Scientist: The target is a glyoxalase from Micromonospora: MQSVYPVLRYPDVRAAVDFLCSAFGLTVREVHELPDGTVVHVELAFAGDLVMLGPGPAPRSRPADDDYGVYLAIEDVDAHHERARAAGAEIVRAPFDTDYGSRDYVARDLIGLVWSFGTYRP

The starting antibody Fv, numbered sequentially along each chain, is: VH: QVELVQSGAEVKKPGESLKISCKGSGYDFTGHFIGWVRQAPGKGLEWMGIIYHYDSFTRYSPSFQGQVTISADKSISTAYLQWSSLKASDTAMYYCARLLGYGSEEKEEYWGQGTLVTVSS VL: DIALTQPASVSGSPGQSITISCTGTSSDVGDLDYVSWYQQHPGKAPKLMIYEVSKRASGVSNRFSGSKSGNTASLTISGLQAEDEADYYCSSIIRYTLYWVFGGGTKLTVL

Modelled complex:
């Protein structure tokens, strides 16, 4: 049961859905559209957990590499990384091993928001 | 050392099923996209779709959605293109390719030799 | 339905430069940030020449160069040689997806 939900804002929500699904492997759970086709709310699933998307401006400045972001726990970081790169994600840090036993990588989405991926599960 | 070897030419009748293959050799085949391309006789190249071997993620070009099935068996480094019911218009050369993707550090793309499929009564 | 438009043919004499254009016809491919160019000789599989607009694939002569301006990508072949006679295809991805498209192809004739 999930109680904390990331809420992310994108100028072009439909493009964000395409990117996050193609690059990071999220899947669409729910899309709310206005009659004119404008997307106003999306729920994307990853391993049973949800991320919420809605319209909003891109950040005024590019977030720092170590800024706050979303972490996805995954099994094969190297395979996930290659898919993300091939689909157009900007790779901030290629796969590396941490000193606490996780294999991680870091990427930016289509508007520069930072996403981290690793084998560590809290 | 990466090589893509496709199954041999096929002569079929309309309505028959067919599954052709593209076998890769070399390491880390599961970490790459494989694309399928059609070229009808005397015509240009058409992307049919792609598959990512590791998780079997697929995308079809709109013209081919529902017309063919792209699949893979990562345990034998093989991608497949499959028809449930062939039509005469499926007569073409079919290529597979290991694609570079966005931002690749690699400078080579690998293509299979092609599989000629002939569908006639 | 083709989203990338190429001229059907172009021609040039040995030693000349020629340019083949590839124009996106919808917003989905209008950026052309990830355009590739392929050469195909008769009876052969396509060969990647240029990727990501302007990067040469391994073993490709520096006579081949790629560029873009707006929604049009260009392949330029300088010092034209007889073996350059082939069909040339541009290819791009539909924006933020993994759908690829080919242009209709351009037959290059070396006179």
């Amino acid at each position: 049961m999930q109680s904390v939900y990331p809420v992310l804002r994108y100028p072009d929500v439909r493009a964000a859905v395409d990117f996050l699904c193609s690059a990071f492997g999220l899947t669409v759970r729910e899309v709310h559209e206005l009659p004119d086709g404008t997307v106003v709310h999306v729920e994307l699933a990853f391993a049973g957990d949800l991320v919420m998307l809605g319209p909003g401006p891109a950040p005024r400045s590019r977030p720092a590499d170590d800024d706050y972001g979303v972490y996805l726990a995954i099994e094969d970081v190297d395979a996930h990384h290659e898919r993300a790169r091939a689909a157009g994600a900007e790779i901030v840090r290629a796969p590396f091993d941490t000193d606490y036993g996780s294999r991680d990588y870091v990427a930016r989405d289509l508007i520069g928001l930072v996403w981290s991926f690793g084998t560590y599960r809290p | 050392q990466v090589e893509l070897v496709q199954s041999g030419a096929e002569v079929k009748k309309p309505g028959e099923s067919l599954k052709i293959s593209c076998k890769g050799s070399g390491y880390d085949f599961t970490g790459h996209f494989i694309g399928w391309v059609r070229q009808a006789p005397g015509k240009g190249l058409e992307w049919m779709g792609i598959i990512y071997h590791y998780d079997s993620f697929t995308r079809y070009s709109p013209s081919f959605q529902g017309q063919v099935t792209i699949s893979a068996d990562k345990s034998i480094s093989t991608a497949y293109l499959q028809w449930s019911s062939l039509k005469a218009s499926d007569t073409a050369m079919y290529y597979c390719a290991r694609l570079l993707g966005y931002g690749s550090e690699e400078k080579e793309e690998y293509w299979g030799q092609g599989t000629l499929v002939t569908v006639s009564s | 339905d083709i989203a990338l438009t190429q001229p059907a043919s172009v021609s040039g004499s040995p030693g000349q430069s020629i340019t083949i254009s590839c124009t996106g016809t919808s917003s989905d491919v209008g950026d052309l940030d990830y355009v590739s160019w392929y050469q195909q000789h008769p009876g052969k599989a396509p060969k990647l020449m240029i990727y990501e607009v302007s990067k040469r694939a391994s073993g490709v002569s520096n006579r081949f160069s790629g560029s873009k301006s707006g929604n049009t990508a260009s392949l330029t072949i300088s010092g034209l040689q007889a073996e350059d006679e082939a069909d040339y295809y541009c290819s791009s991805i539909i924006r933020y997806t993994l759908y690829w498209v080919f242009g209709g192809g351009t037959k290059l004739t070396v006179l």

Colleague: All structures and binding outcomes here are computed predictions, not measurements.

Scientist: Heavy Asp55 forms a salt bridge with target Arg83, and heavy Arg59 grazes target Ser22. Would heavy Asp55Thr + Arg59Leu lose grip on the target?

Colleague: Yes, its predicted grip loosens greatly, and the antibody has no reliable placement. Losing the charge pair is a plausible cause, but the substitutions are not separated. The start remains the working design.

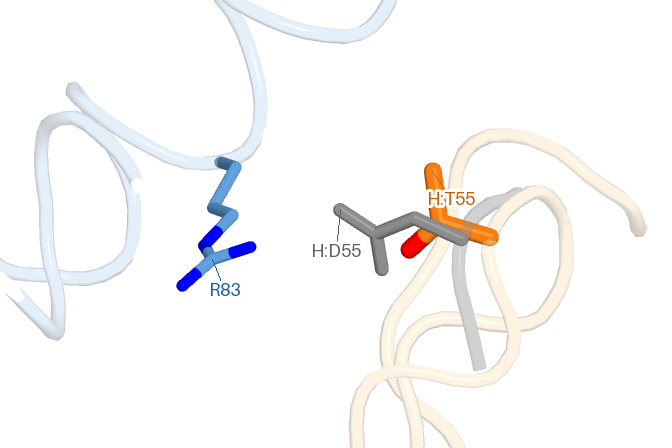
Heavy Asp55Thr is overlaid on the earlier pose, with the old side chain gray, the new one orange and target Arg83 blue. Only one of the repeated predictions is pictured each time, with dashes for its possible hydrogen bonds; the text goes by what most predictions agree on, which may be fewer bonds.

Scientist: Heavy Tyr54 rests against target Asp76 and Ala79. Can Tyr54Phe be regarded as beneficial?

Colleague: No, it is predicted to be highly detrimental, so tyrosine stays. No dependable binding mode emerges. Only the hydroxyl is removed, which suggests that a polar ring tip matters beside the acidic target Asp76.

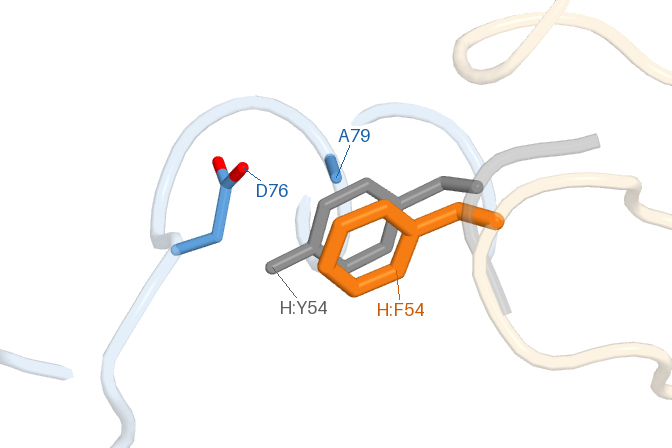
Heavy Tyr54Phe is shown with target Asp76 and Ala79.

Scientist: Heavy Tyr102 hydrogen-bonds through its backbone to target Arg85 and Ala86, and lies against Ala86 and Gly88. How does Tyr102Ala affect recognition?

Colleague: Predicted recognition improves greatly, making this the working design. Alanine keeps the backbone bonds and the Ala86 contact. Heavy Tyr54, light Arg95 and light Tyr96 gain hydrogen bonds to the target backbone at Asp76, Gly88 and Ala87 respectively, while light Thr97 leaves target Asp18. Removing the bulky ring probably lets neighbouring loops settle closer.

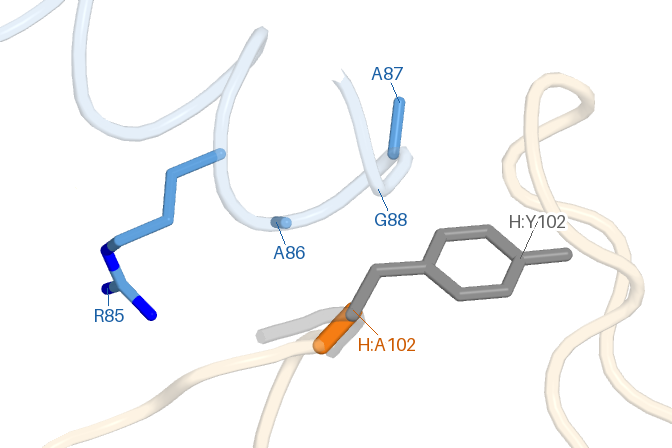
Heavy Tyr102Ala is shown with target Arg85 through Gly88.

Scientist: Heavy Gly101 brushes target Ala86, and light Arg95 has that new bond to target Gly88. If heavy Gly101Ala + light Arg95Asn were the only differences, would binding remain the same?

Colleague: No, predicted binding falls sharply, and neither is kept. The complex is too uncertain to assign contacts. Alanine might strain the loop, or asparagine might fall short of the target backbone.

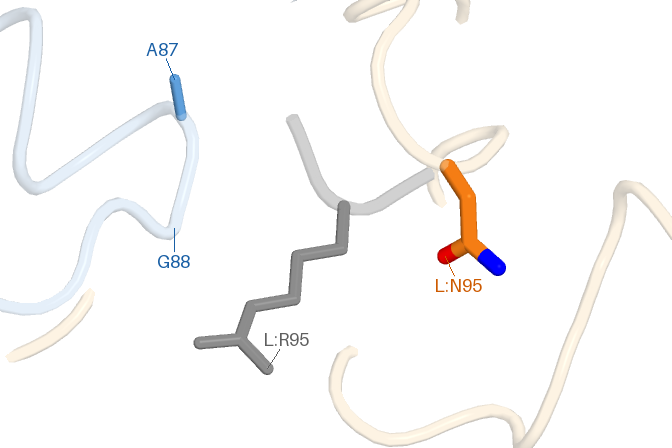
Light Arg95Asn is overlaid on the earlier pose beside target Ala87 and Gly88.

Scientist: Take light Arg95Lys alone, replacing that same partner of target Gly88. What is the predicted binding consequence?

Colleague: None. Lysine only skims target Ala87 and Gly88, so the hydrogen bond seems dispensable, at least while a long, positive side chain remains. The working design keeps arginine.

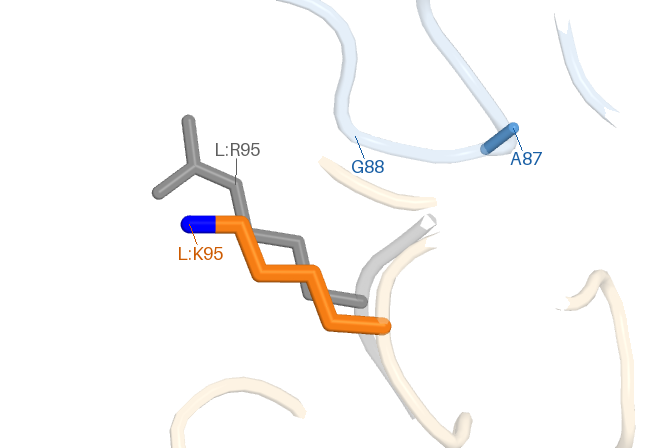
Light Arg95Lys is shown with target Ala87 and Gly88.

Scientist: Heavy Ala102 has backbone bonds to target Arg85 and Ala86. Light Tyr96 contacts target Phe19, Gly88 and Leu110, with a backbone bond to Ala87. Would heavy Ala102Gly + light Tyr96Phe lose grip?

Colleague: Yes, the modelled grip loosens severely, and the candidate is set aside. It has no well-defined bound arrangement. Glycine may make the loop too flexible, or the tyrosine hydroxyl may matter; this pair cannot distinguish them.

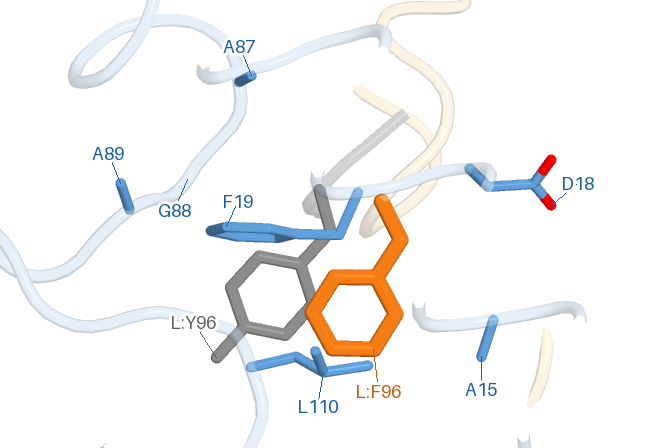
Light Tyr96Phe is shown with target residues including Phe19, Ala87, Gly88 and Leu110.

Scientist: Light Tyr99 makes no consistent target contact. Can Tyr99Arg be considered beneficial for engagement?

Colleague: Yes, it is predicted to be beneficial and is carried forward. The arginine also lacks a lasting contact here, but heavy Arg59 gains a salt bridge with target Asp18, while heavy Tyr54 loses its hydrogen bond to target Asp76. The benefit may be indirect, through loop positioning or longer-range attraction.

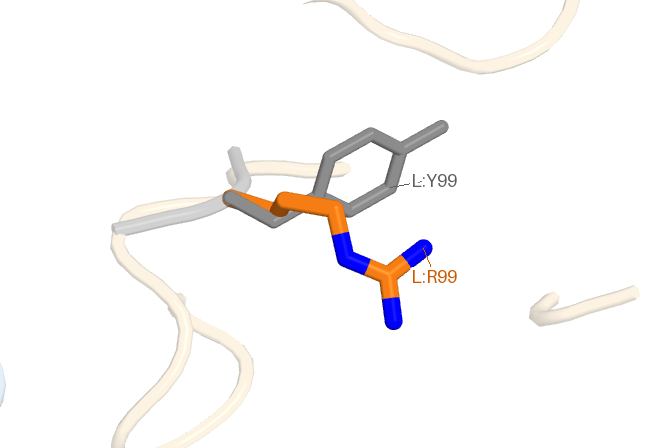
Light Tyr99Arg is shown with no target residue close enough to draw.

Scientist: Heavy Tyr54 still leans on target Asp76 and Ala79. I wonder what Tyr54Trp does to recognition.

Colleague: Predicted recognition suffers badly, so tyrosine stays. No trustworthy complex emerges. Tryptophan may be too bulky; together with the phenylalanine result, this suggests the site favors both tyrosine's size and its hydroxyl.

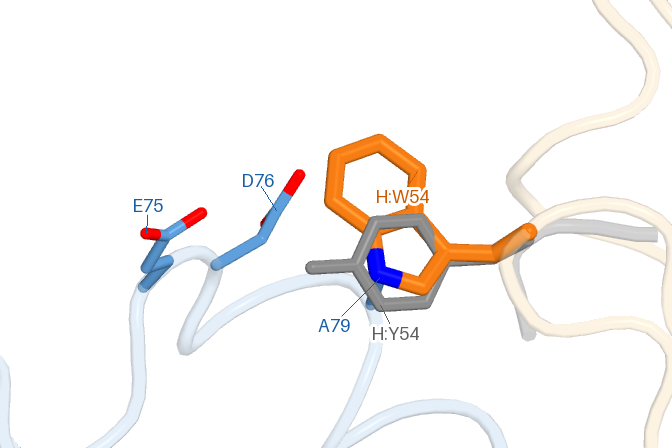
Heavy Tyr54Trp is overlaid on the earlier pose beside target Glu75, Asp76 and Ala79.

Scientist: Heavy Arg59 pairs with target Asp18 and hydrogen-bonds to Ser22, while heavy Ala102 holds target Arg85 and Ala86. With only heavy Arg59Asn + Ala102Val changed, would binding stay the same?

Colleague: No, it is expected to decrease, so neither is adopted. Asparagine loses the salt bridge and scarcely reaches target Ser22. Valine keeps the backbone bonds and adds contact with target Gly88. Lost charge, added bulk or both could be responsible.

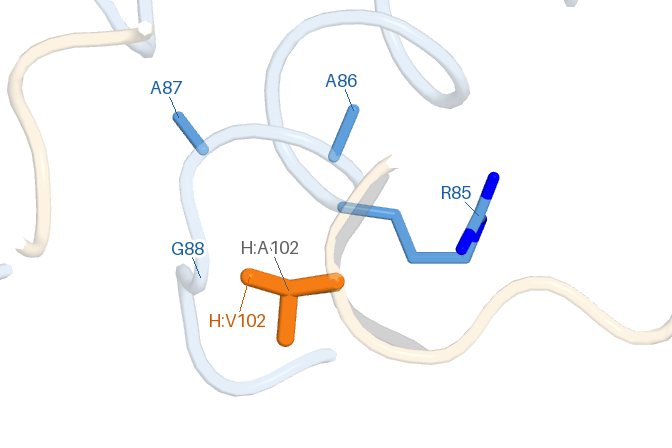
Heavy Ala102Val is shown with target Arg85 through Gly88.

Scientist: Light Tyr96 sits against target Phe19, Gly88 and Leu110 and bonds to Ala87. What is the predicted consequence of Tyr96Phe alone?

Colleague: Negligible. Phenylalanine preserves those contacts, so the ring and backbone apparently do the work. That points to heavy Ala102Gly as the likelier problem in the earlier pair. The working design is unchanged.

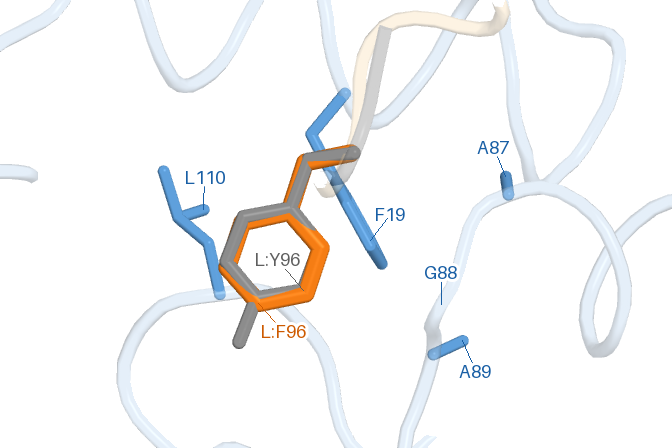
Light Tyr96Phe is shown with target Phe19, Ala87 through Ala89, and Leu110.

Scientist: Heavy Gly31 just grazes target Glu82, and light Ile93 has no regular target contact. Would heavy Gly31Lys + light Ile93Leu lose grip?

Colleague: No, the predicted grip tightens, and both join the working design. Lysine lies against target Asp78 and Ala79, while leucine brushes target Ala86. A positive side chain plausibly suits that acidic patch, though neither substitution is isolated.

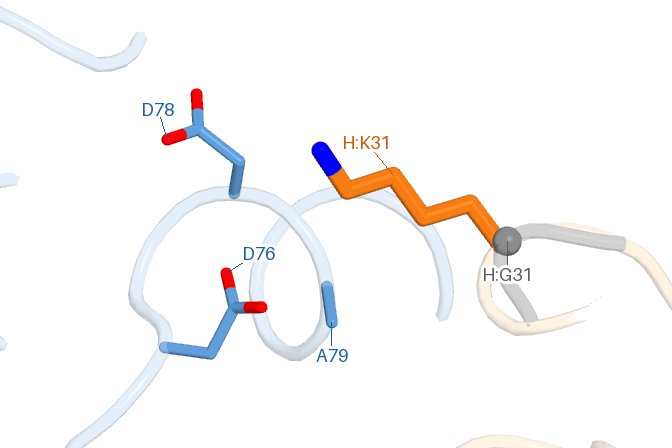
Heavy Gly31Lys is shown with target Asp76, Asp78 and Ala79.

Scientist: Heavy His53 has no stable target contact, and light Tyr96 retains its contacts around target Phe19. Is heavy His53Pro + light Tyr96Phe beneficial?

Colleague: Yes, computed engagement improves, and both are kept. Proline makes no persistent contact, and phenylalanine preserves tyrosine's. Heavy Gly103 loses a backbone bond to target Arg85, and light Leu98 loses contact with target Ala86, so contacts do not explain the gain. Since Tyr96Phe alone is neutral in an earlier design, proline may help by stiffening its loop.

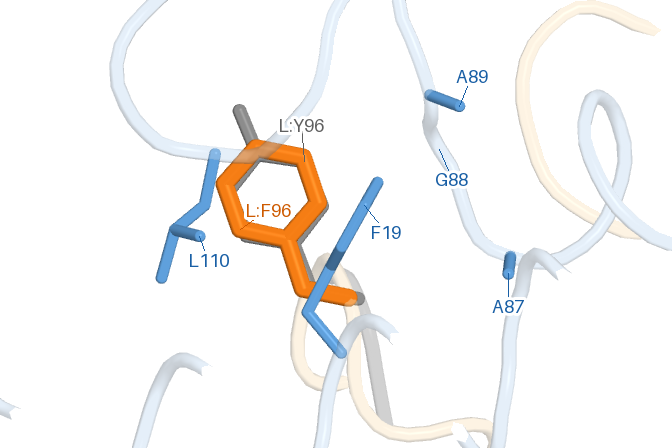
Light Tyr96Phe is shown near target Phe19, Ala87, Gly88 and Leu110.

Scientist: Heavy Ala102 now engages target Arg85 and Ala86 just through backbone bonds. How does Ala102Val alone affect recognition?

Colleague: Predicted recognition suffers greatly, so alanine stays. Valine keeps those bonds and presses against target Ala86 and Gly88, but heavy Phe57 loses target Ser22, and light Arg99 loses the salt bridge it has by now with target Asp18. The branched side chain probably shifts the antibody at the expense of contacts elsewhere.

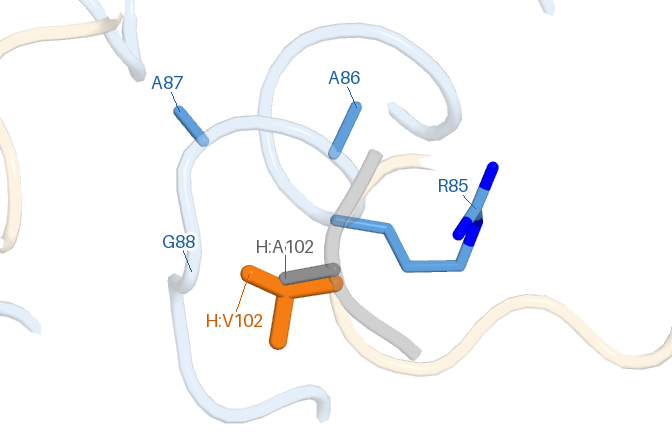
Heavy Ala102Val is shown beside target Arg85, Ala86, Ala87 and Gly88.

Scientist: Heavy Phe57 spans target Ser22 and Arg83. If Phe57Leu were the only difference, would binding remain the same?

Colleague: No, predicted binding drops steeply, and phenylalanine stays. Leucine keeps Arg83 but loses Ser22, and light Thr97 loses its backbone bond to that serine. Heavy Arg59, Ala102 and Gly103 gain contacts with target Ser22, Ala86 and Arg85 respectively, without compensating. The broad ring probably fills this space better.

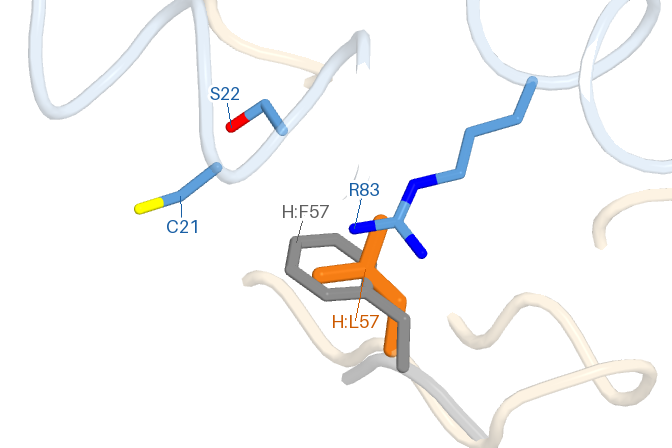
Heavy Phe57Leu is shown with target Cys21, Ser22 and Arg83.

Scientist: Which candidate ranks best overall?

Colleague: The one carrying heavy Gly31Lys + His53Pro + Tyr102Ala and light Ile93Leu + Tyr96Phe + Tyr99Arg, predicted to bind far better than the start: VH: QVELVQSGAEVKKPGESLKISCKGSGYDFTKHFIGWVRQAPGKGLEWMGIIYPYDSFTRYSPSFQGQVTISADKSISTAYLQWSSLKASDTAMYYCARLLGAGSEEKEEYWGQGTLVTVSS VL: DIALTQPASVSGSPGQSITISCTGTSSDVGDLDYVSWYQQHPGKAPKLMIYEVSKRASGVSNRFSGSKSGNTASLTISGLQAEDEADYYCSSLIRFTLRWVFGGGTKLTVL

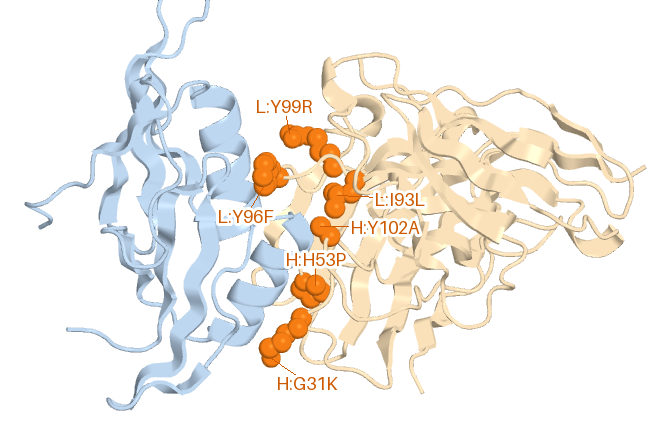
The final complex shows the target in pale blue and the binder in pale orange, with side chains that differ from the start as orange spheres.

Scientist: What does this target want from a binder?

Colleague: The predictions favor aromatic rings along its helices: heavy Phe33, Tyr52 and Phe57 around target Arg83, heavy Tyr54 by target Asp76 and Ala79, and tyrosine or phenylalanine at light 96 against target Phe19 and Leu110. They also favor complementary charges, with heavy Asp55 facing target Arg83, heavy Lys31 facing target Asp76, and heavy Arg59 and light Arg99 facing target Asp18.

At heavy 102 they favor alanine, whose backbone bonds to target Arg85 and Ala86 with little bulk in the way. They argue against tyrosine, valine and probably glycine there, against other rings at heavy 54, and against trading the ring at heavy 57 for leucine.